Reshaping a minibinder against a Falsigemmobacter protein phosphatase

The surface covered by the binder lies mostly toward the C-terminal end of the target, a protein phosphatase from Falsigemmobacter, shown here as what may be a single domain. It consists of helices and adjoining loops, where leucines and alanines sit among charged side chains. The binder, a 91-residue miniprotein, meets it with the face of a beta sheet and a nearby loop.

Target sequence: MLEVAGGRLSLSPLPVGEGAEALAAAGAGWLLSLTEPEEERRRGLADLDARVARAGLRHLRLPIRDYDVPEGPVPVLAEAFEHLRGGGHLALHCMGGCGRSGMIALRLMRMAGEESAAALARLREVRPCAIETAAQLDWALAD

Starting binder sequence: KRILNLEEIREKLEEKEDKPPYSLSKEYRYDEDDDEPKMVTIDLIKEDDVWHLLIWFYPAEDPDKKLDGYTYKLKDMSFEEVIDFIEKVLE

Computed backbone of the complex, before any changes:
């Protein structure tokens, strides 16, 4: 759990089974899904949207290919960031909760004004697997 | 006492030239009897004339847990000297 912009940020693997309920029970109000629908279907979660809604979570989506970066503007991040600024708890997930989730987490920390190296160290402290490729790190640290 | 291919790590870092940021992850074990795979992640960011180096160790199958972690600010060092430093930390 990271404190970011006055709110709380957490990283999670794909919420299989009772995973969405577990996120809600941990205090998450919003979930930002970074998986693509095809990889969700391959894991038996074609109904992920329904599961997230039943758990009472606000659901946002930013599909990113595994081991990759966003392909264009990411307006959803401004919305997610405002939830953090309001003191909310935002959960991020991809498949393992490492690469894509770590990249987005670091970007949100930088949007809050945190310095790059200090933010990355704080992220590694709570989620050592965060960020899996140099391209992901470069994207998270870009201006 | 980590079983790590330091030569491979050096070669991977040397391929990157001087274009940070770098992030490299490798699997390792404590010894030949260790059947629990572990990961080391090396992050290297250059800001101004300072290298920020992060080296983190964690279990491959439990990535929420930290086994060990180091952060360094390395001033007035060439990329080659930073690679030499990384190898010494990983020994």
């Amino acid at each position: 759990m990271l404190e970011v912009a006055g709110g709380r940020l957490s990283l999670s693997p794909l919420p299989v089974g009772e995973g969405a309920e577990a996120l809600a029970a941990a205090g998450a109000g919003w979930l930002l899904s970074l998986t693509e629908p095809e990889e969700e279907r391959r894991r038996g979660l074609a109904d992920l949207d329904a599961r997230v809604a039943r758990a009472g979570l606000r659901h946002l989506r930013l599909p990113i290919r595994d081991y990759d970066v966003p392909e264009g503007p990411v307006p959803v991040l401004a919305e997610a960031f405002e939830h953090l600024r309001g003191g909310g708890h935002l959960a991020l997930h991809c498949m393992g909760g490492c690469g894509r989730s770590g990249m987005i987490a670091l970007r949100l920390m930088r949007m809050a004004g945190e310095e790059s190296a200090a933010a990355l160290a704080r992220l590694r402290e709570v989620r050592p697997c965060a960020i899996e490729t140099a391209a992901q790190l470069d994207w998270a640290l870009a201006d | 006492k980590r079983i790590l291919n330091l030569e491979e790590i050096r070669e991977k870092l040397e391929e990157k030239e001087d274009k940070p940021p770098y992030s490299l992850s490798k699997e390792y074990r404590y010894d030949e009897d260790d059947d629990e795979p572990k990961m080391v992640t090396i992050d290297l960011i250059k800001e101004d004339d300072v290298w920020h180096l992060l080296i983190w160790f964690y279990p491959a199958e439990d990535p929420d847990k930290k086994l060990d972690g180091y952060t360094y600010k390395l001033k007035d060092m060439s990329f080659e000297e930073v690679i030499d430093f990384i190898e010494k930390v990983l020994e």

All structures and binding changes here come from a computer model judging predicted interfaces, and none is measured. Each round makes one or more swaps in the current lead, the best design so far, and compares the result with it.

1. What does Ile45Leu + Tyr58Leu + Asp64Glu do to the starting binder? The variant is predicted to bind far more weakly and is set aside. In the starting design, Ile45 on strand 2 rests against the target's Ala117 and Leu141, Tyr58 on strand 3 covers its Pro128 and Cys129, and Asp64 in the loop forms a salt bridge with its Arg127. The variant has no reliable docked position, so its contacts cannot be read and no single swap can be blamed.

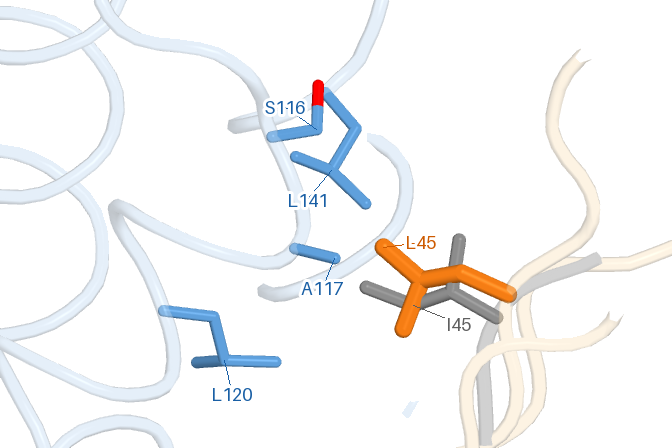
Ile45Leu is shown near the target's Ser116, Ala117, Leu120 and Leu141, with the old side chain gray, the new one orange and target residues blue. Only one of the repeated predictions is pictured each time, with dashes for its possible hydrogen bonds; some don't hold up in repeat predictions, and the text doesn't count them.

2. How does Lys65Met, in the binder's loop, affect the complex? Predicted binding is essentially unchanged, and Lys65 stays. Lysine and methionine alike only graze the target's Pro128. Exchanging a charged side chain for a nonpolar one probably matters little when neither really engages the surface.

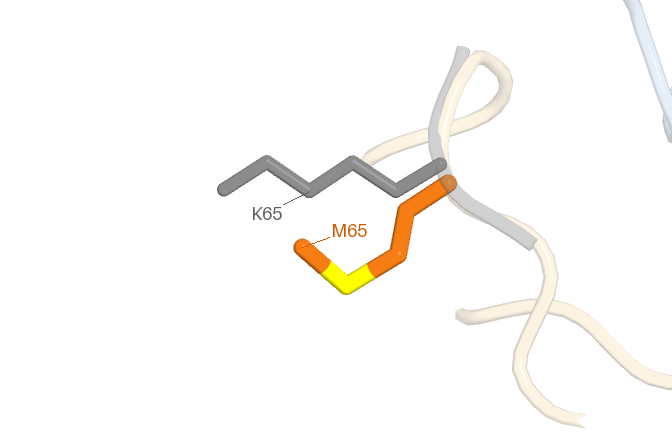
Lys65Met is shown in close-up, with no target residue near enough to be drawn.

3. What follows from Asp64Asn, one position earlier? This swap is predicted to destabilize the complex and is not kept. Aspartate lies against the target's Arg127 and pairs with its positive charge. Asparagine is similar in shape but neutral, and offers only a hydrogen bond to that arginine. In this design, losing the salt bridge is the likely cost.

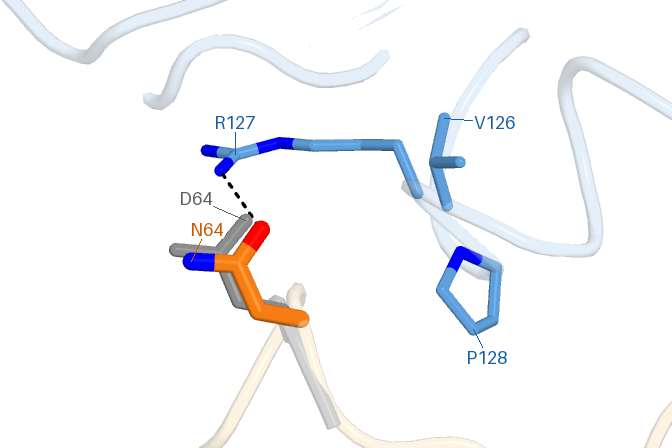
Asp64Asn is shown with the target's Val126, Arg127 and Pro128.

4. How does the binder respond to Ser23Leu on strand 1? It is predicted to bind more tightly, and this variant becomes the current lead. The small, polar serine touches only the target's Leu137. Leucine keeps that contact and also reaches Ile131, Glu132, Thr133 and Ala134, where a target loop runs into a helix. It seems to bury a partly nonpolar patch that serine leaves uncovered.

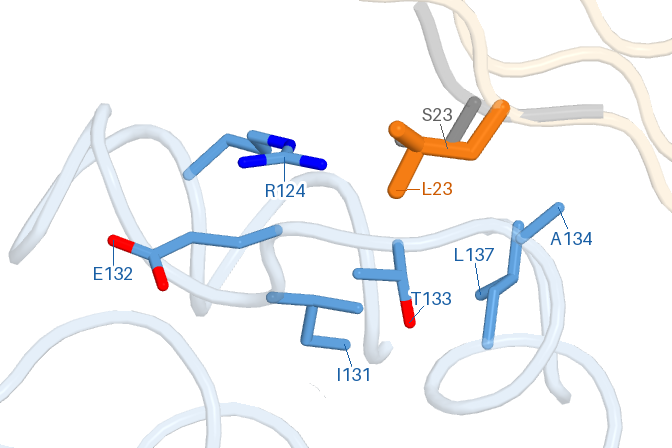
Ser23Leu is shown with the target's Arg124, Ile131, Glu132, Thr133, Ala134 and Leu137.

5. What is the effect of Pro21Ser, on the same strand? The swap is computed to be unfavorable, so Pro21 remains. Its ring fits against the target's Leu137, Asp138 and Leu141, whereas serine makes just a hydrogen bond to Asp138. The binder's Lys16 gains a salt bridge to Asp138 too, but its Lys19 nears the target's like-charged Arg110, and its Leu23 slips off Ala134. Here the new polar contacts apparently fail to repay the lost packing.

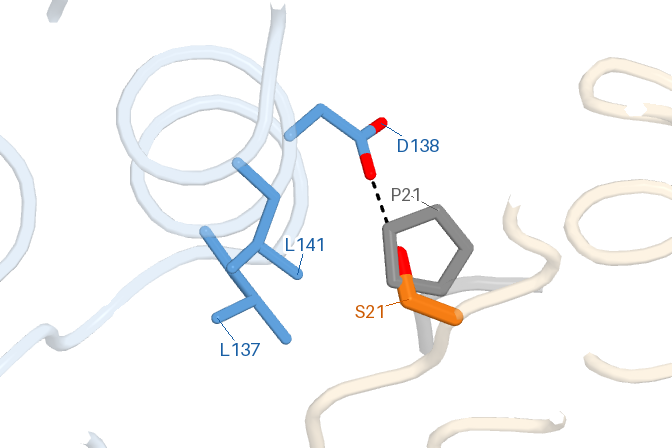
Pro21Ser is shown with the target's Leu137, Asp138 and Leu141.

6. What happens with Pro21Val? The binder is predicted to bind more weakly, and the swap is dropped. Valine is nonpolar and close to proline in size, yet it holds no lasting contact with the target's Leu137, Asp138 or Leu141. Proline's compact ring, or the way it restrains the backbone, may matter more here than nonpolar character alone.

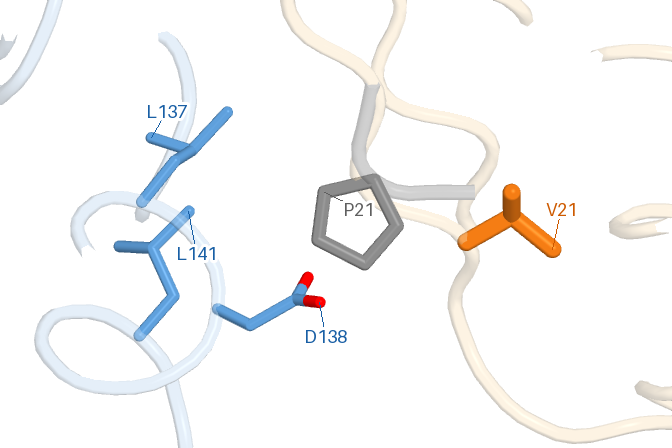
Pro21Val is shown beside the target's Leu137, Asp138 and Leu141.

7. Where does Leu23Lys + Glu47Asp + Leu54Met leave the design? Together the swaps are predicted to destabilize the complex greatly, and none is kept. In the current lead, Leu23 covers the target's patch from Ile131 to Leu137, Glu47 on strand 2 only skims its Ser116 and Ala117, and Leu54 on strand 3 sits on its Leu120 and Ala121. The model cannot place the variant with confidence. Burying a lysine's charge at position 23 could be costly, but the swaps are not tested separately.

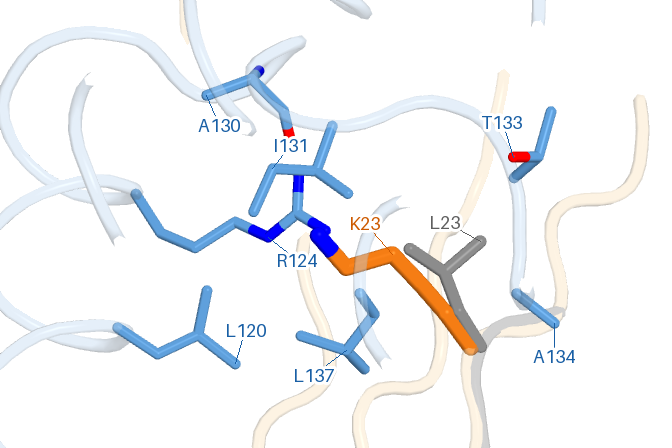
Leu23Lys, with the variant laid onto the earlier design's pose, is shown near the target's Leu120, Arg124, Ile131, Ala134 and Leu137.

8. What comes of Asp43Thr on strand 2? The swap is predicted to stabilize the complex and joins Leu23 in the current lead. Both side chains touch the target's Leu120, but threonine replaces a salt bridge to Arg124 with a hydrogen bond. The binder's Trp56 gains packing on Ala121 and a hydrogen bond to the Arg124 backbone, and its Glu47 bonds to Ser116, although its Thr41 leaves Arg124. A neutral side chain with a methyl group may suit the spot beside Leu120 better than a charge does, letting the sheet settle closer.

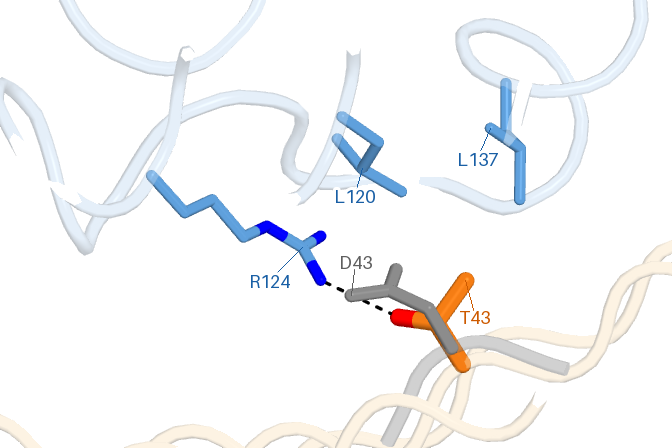
Asp43Thr is shown with the target's Leu120, Arg124 and Leu137.

9. How does Tyr58Leu fare as a single swap? Much weaker binding is predicted, and Tyr58 stays. The tyrosine spans the target's Pro128 and Cys129, while leucine reaches only Pro128. The binder's Trp56 also loses its packing on Ala121 and Glu125, and its Pro63 exchanges Cys98 for Arg127. The broad aromatic ring appears both to cover this target loop and to keep neighboring binder residues seated.

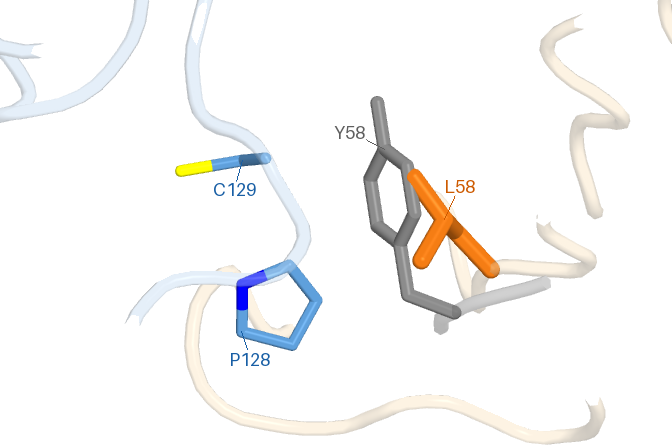
Tyr58Leu is shown with the target's Pro128 and Cys129.

10. What does Pro21Ile do? It is computed to be strongly unfavorable and is discarded. Where proline nestles against the target's Leu137, Asp138 and Leu141, the isoleucine variant yields no trustworthy pose to inspect. Taken with valine, the result suggests that side chains branching next to the backbone fit this position poorly.

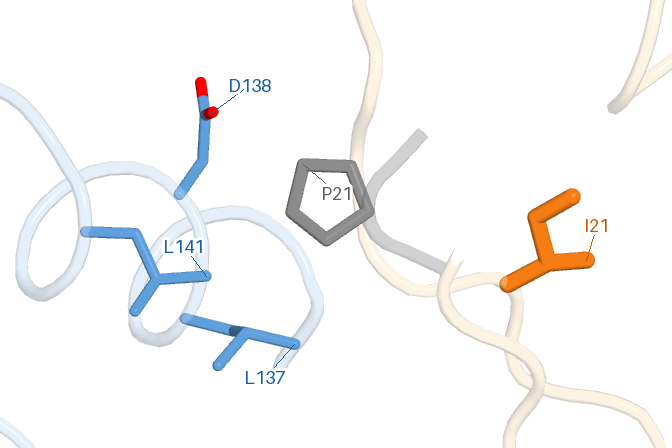
Pro21Ile, with the variant laid onto the earlier design's pose, is shown near the target's Leu137, Asp138 and Leu141.

11. What is the result of Pro21Val + Glu47Arg + Asp64Ser? This combination is predicted to bind far more weakly, so the current lead stands. The swaps remove Pro21's packing around the target's Leu137 and the Glu47 side chain that bonds to its Ser116. Asp64 by now only brushes the target's Val126, Arg127 and Pro128, its salt bridge gone. No dependable pose emerges. Valine is already unfavorable alone in round 6, but each swap's share here is unknown.

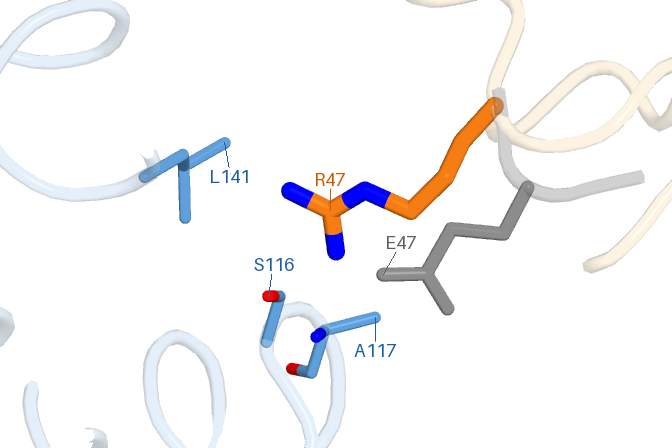
Glu47Arg, with the variant laid onto the earlier design's pose, is shown near the target's Ser116, Ala117 and Leu141.

12. How does the loop take Pro63Ala? The swap is computed to be about neutral and is not carried forward. Proline touches the target's Cys98 and Cys129, and alanine retains only Cys129. The binder's Glu47 also loses its bond to Ser116 and lies near the target's like-charged Glu115. Neither the Cys98 contact nor that hydrogen bond seems to contribute much.

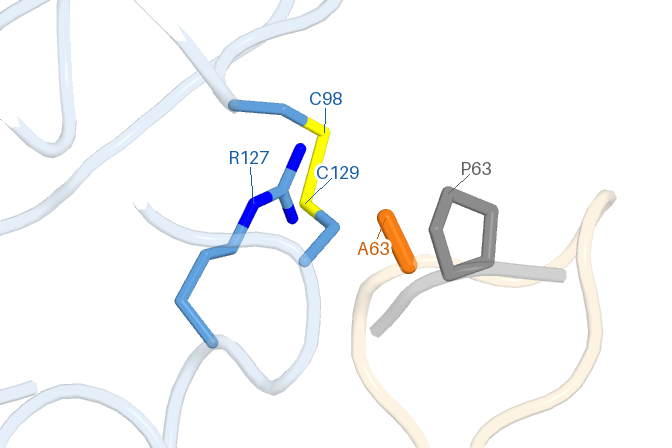
Pro63Ala is shown with the target's Cys98, Arg127 and Cys129.

13. What changes with Tyr58Asn? The complex is predicted to be greatly destabilized, and tyrosine is retained. The short, polar asparagine keeps no stable contact with the target, giving up both Pro128 and Cys129. The binder's Trp56 again comes off Ala121, and its Lys66 stops packing on Glu125. Since leucine also does badly, the size and flat face of the ring probably matter here.

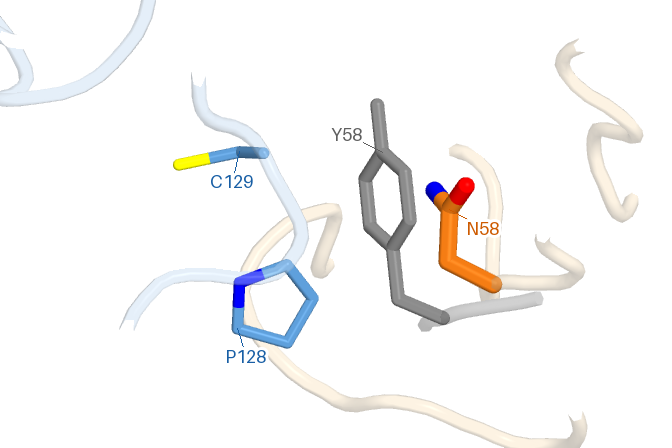
Tyr58Asn is shown beside the target's Pro128 and Cys129.

14. What about Leu23Tyr? The prediction is for much weaker binding, and Leu23 stays. Tyrosine hydrogen-bonds to the backbone of the target's Ile131 and lies on Glu132, Thr133 and Ala134, but it loses leucine's packing against Ile131 and Leu137. The rigid ring may be too long for the space leucine fills, and an added hydrogen bond does not appear to compensate.

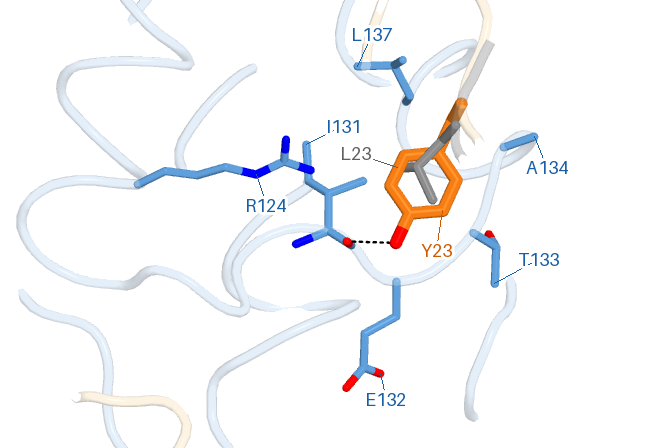
Leu23Tyr is shown with the target's Arg124, Ile131, Glu132, Thr133, Ala134 and Leu137.

15. What does Lys66Asn mean for the interface? This loop swap is computed to be unfavorable and is left behind. Lysine lies along the target's Glu125 and Pro128 and forms a salt bridge with Glu125. Asparagine still touches Pro128 but bonds only to the Glu125 backbone. It lacks the length and positive charge to pair with the acidic side chain, which likely explains the loss.

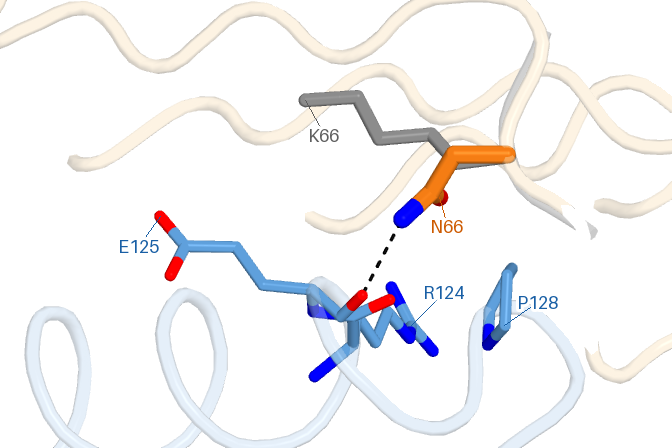
Lys66Asn is shown with the target's Arg124, Glu125 and Pro128.

16. How does Ile45Arg + Asp64Ala + Lys66Arg turn out? The set is predicted to destabilize the complex severely and is not adopted. In the current lead, Ile45 is tucked against the target's Ser116, Ala117 and Leu141, Asp64 hardly meets the target, and Lys66 pairs with its Glu125. The variant's placement is too uncertain to show contacts. A long, charged arginine in isoleucine's largely nonpolar site is a plausible cause, though this round cannot isolate it.

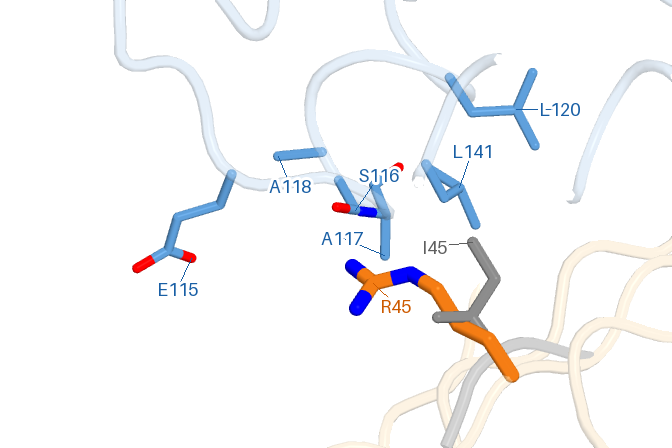
Ile45Arg, with the variant laid onto the earlier design's pose, is shown near the target's Glu115, Ser116, Ala117, Leu120 and Leu141.

17. What does Lys19Arg + Pro21Ser + Asp64Ala produce? The variant is predicted to bind more tightly and becomes the current lead, with all three swaps kept. Lys19, in a loop before strand 1, has no persistent target contact, whereas arginine forms a salt bridge with the target's Asp138. Ser21 gives up Leu141 but touches Leu137 and hydrogen-bonds to Asp138, and the binder's Thr43 now reaches Leu137. Ala64 stays as peripheral as the aspartate it replaces. Serine alone is unfavorable in the earlier design of round 5, so it may need company such as Arg19 or Thr43, but no single swap can take the credit.

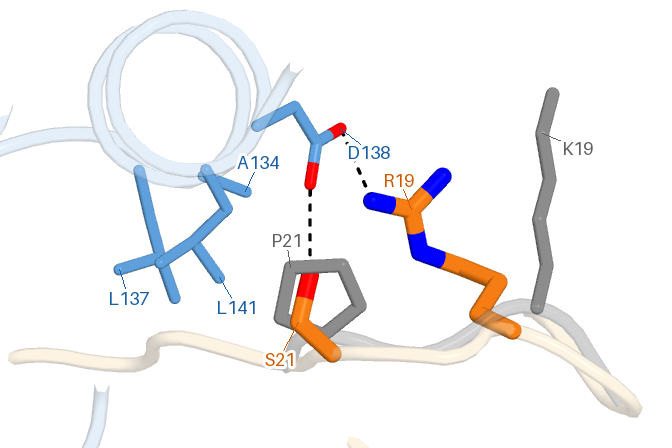
Pro21Ser and Lys19Arg are shown with the target's Ala134, Leu137, Asp138 and Leu141.

18. What is the effect of Pro63Gln? Predicted binding hardly moves, and Pro63 remains. Glutamine preserves the packing on the target's Cys98 and Cys129, though the backbone-to-backbone hydrogen bond with Cys129 is no longer seen. As with alanine, this loop position seems tolerant of quite different side chains.

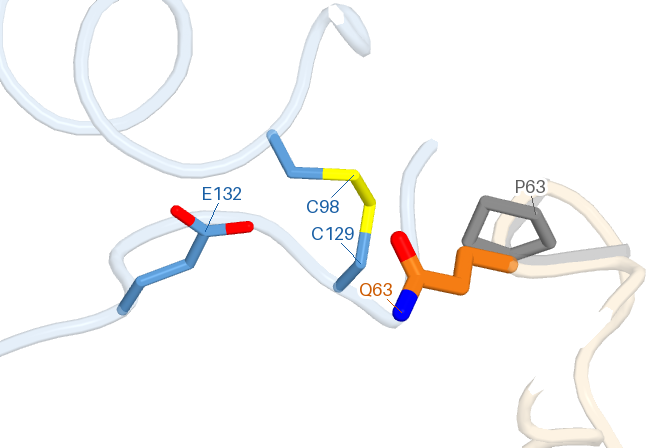
Pro63Gln is shown with the target's Cys98, Cys129 and Glu132.

19. How does Thr71Phe on strand 4 fare? It is computed to make no clear difference and is not kept. Threonine scarcely reaches the target's Ala121, while phenylalanine lies across Ala117, Ala118 and Ala121, and the binder's Glu47 gains contact with Ser116. A ring on an alanine-rich helix looks chemically suitable, and the contacts do not explain why no gain is predicted.

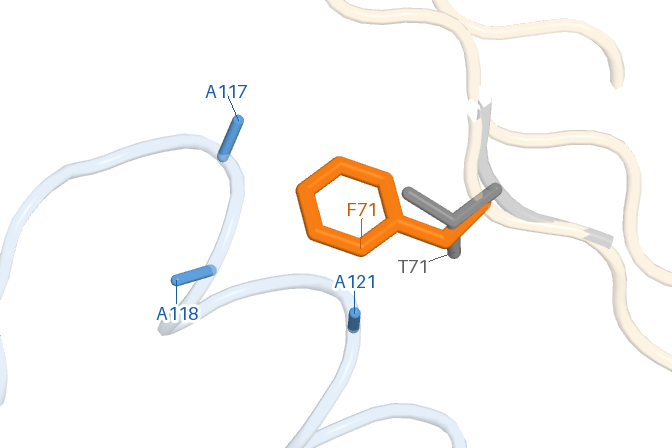
Thr71Phe is shown with the target's Ala117, Ala118 and Ala121.

The best design overall comes from round 17. It carries Lys19Arg + Pro21Ser + Ser23Leu + Asp43Thr + Asp64Ala and is predicted to bind far more tightly than the starting binder, with a confidently modelled interface.

Final binder sequence: KRILNLEEIREKLEEKEDRPSYLLSKEYRYDEDDDEPKMVTITLIKEDDVWHLLIWFYPAEDPAKKLDGYTYKLKDMSFEEVIDFIEKVLE

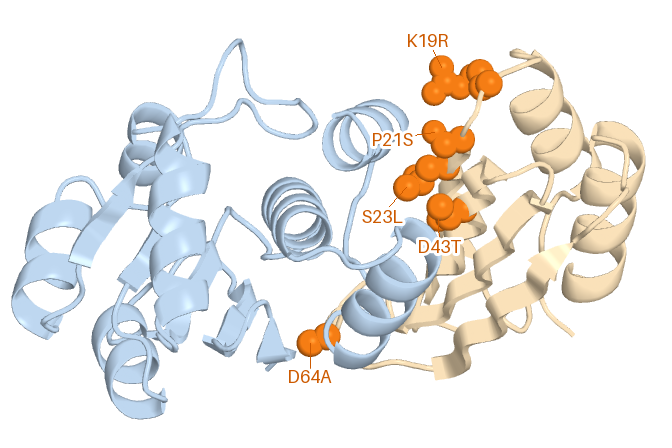
The whole final complex is shown with the target pale blue, the binder pale orange and the side chains that differ from the start as orange spheres.

For this target, the predictions favor a well-fitted, largely nonpolar center. At binder position 23 they favor leucine, covering the target's Ile131, Ala134 and Leu137, over serine or tyrosine. At 43 they prefer neutral threonine to aspartate, between the target's Leu120, Arg124 and Leu137. At 58 they strongly favor tyrosine over the target's Pro128 and Cys129. The binder's Ile45, Leu54 and Trp56 pack along the target helix that includes Ala117, Ala121 and Arg124, although none of the three is tested alone.

Around that center, the predictions favor positive charge facing the target's acids: Lys66 with Glu125, and Arg19 with Asp138 as part of a combination. Position 21 suits proline, or serine in that same combination. The binder's Asp64 appears useful while it pairs with the target's Arg127, and replaceable once it drifts away. Positions 63, 65 and 71 are indifferent to the swaps tried.

The predictions weigh against smaller, nonaromatic side chains at 58, a bulky ring at 23, valine or isoleucine at 21, and losing the charge at 66. Charged side chains at 23 and 45 are also suspect, though they appear only in combinations.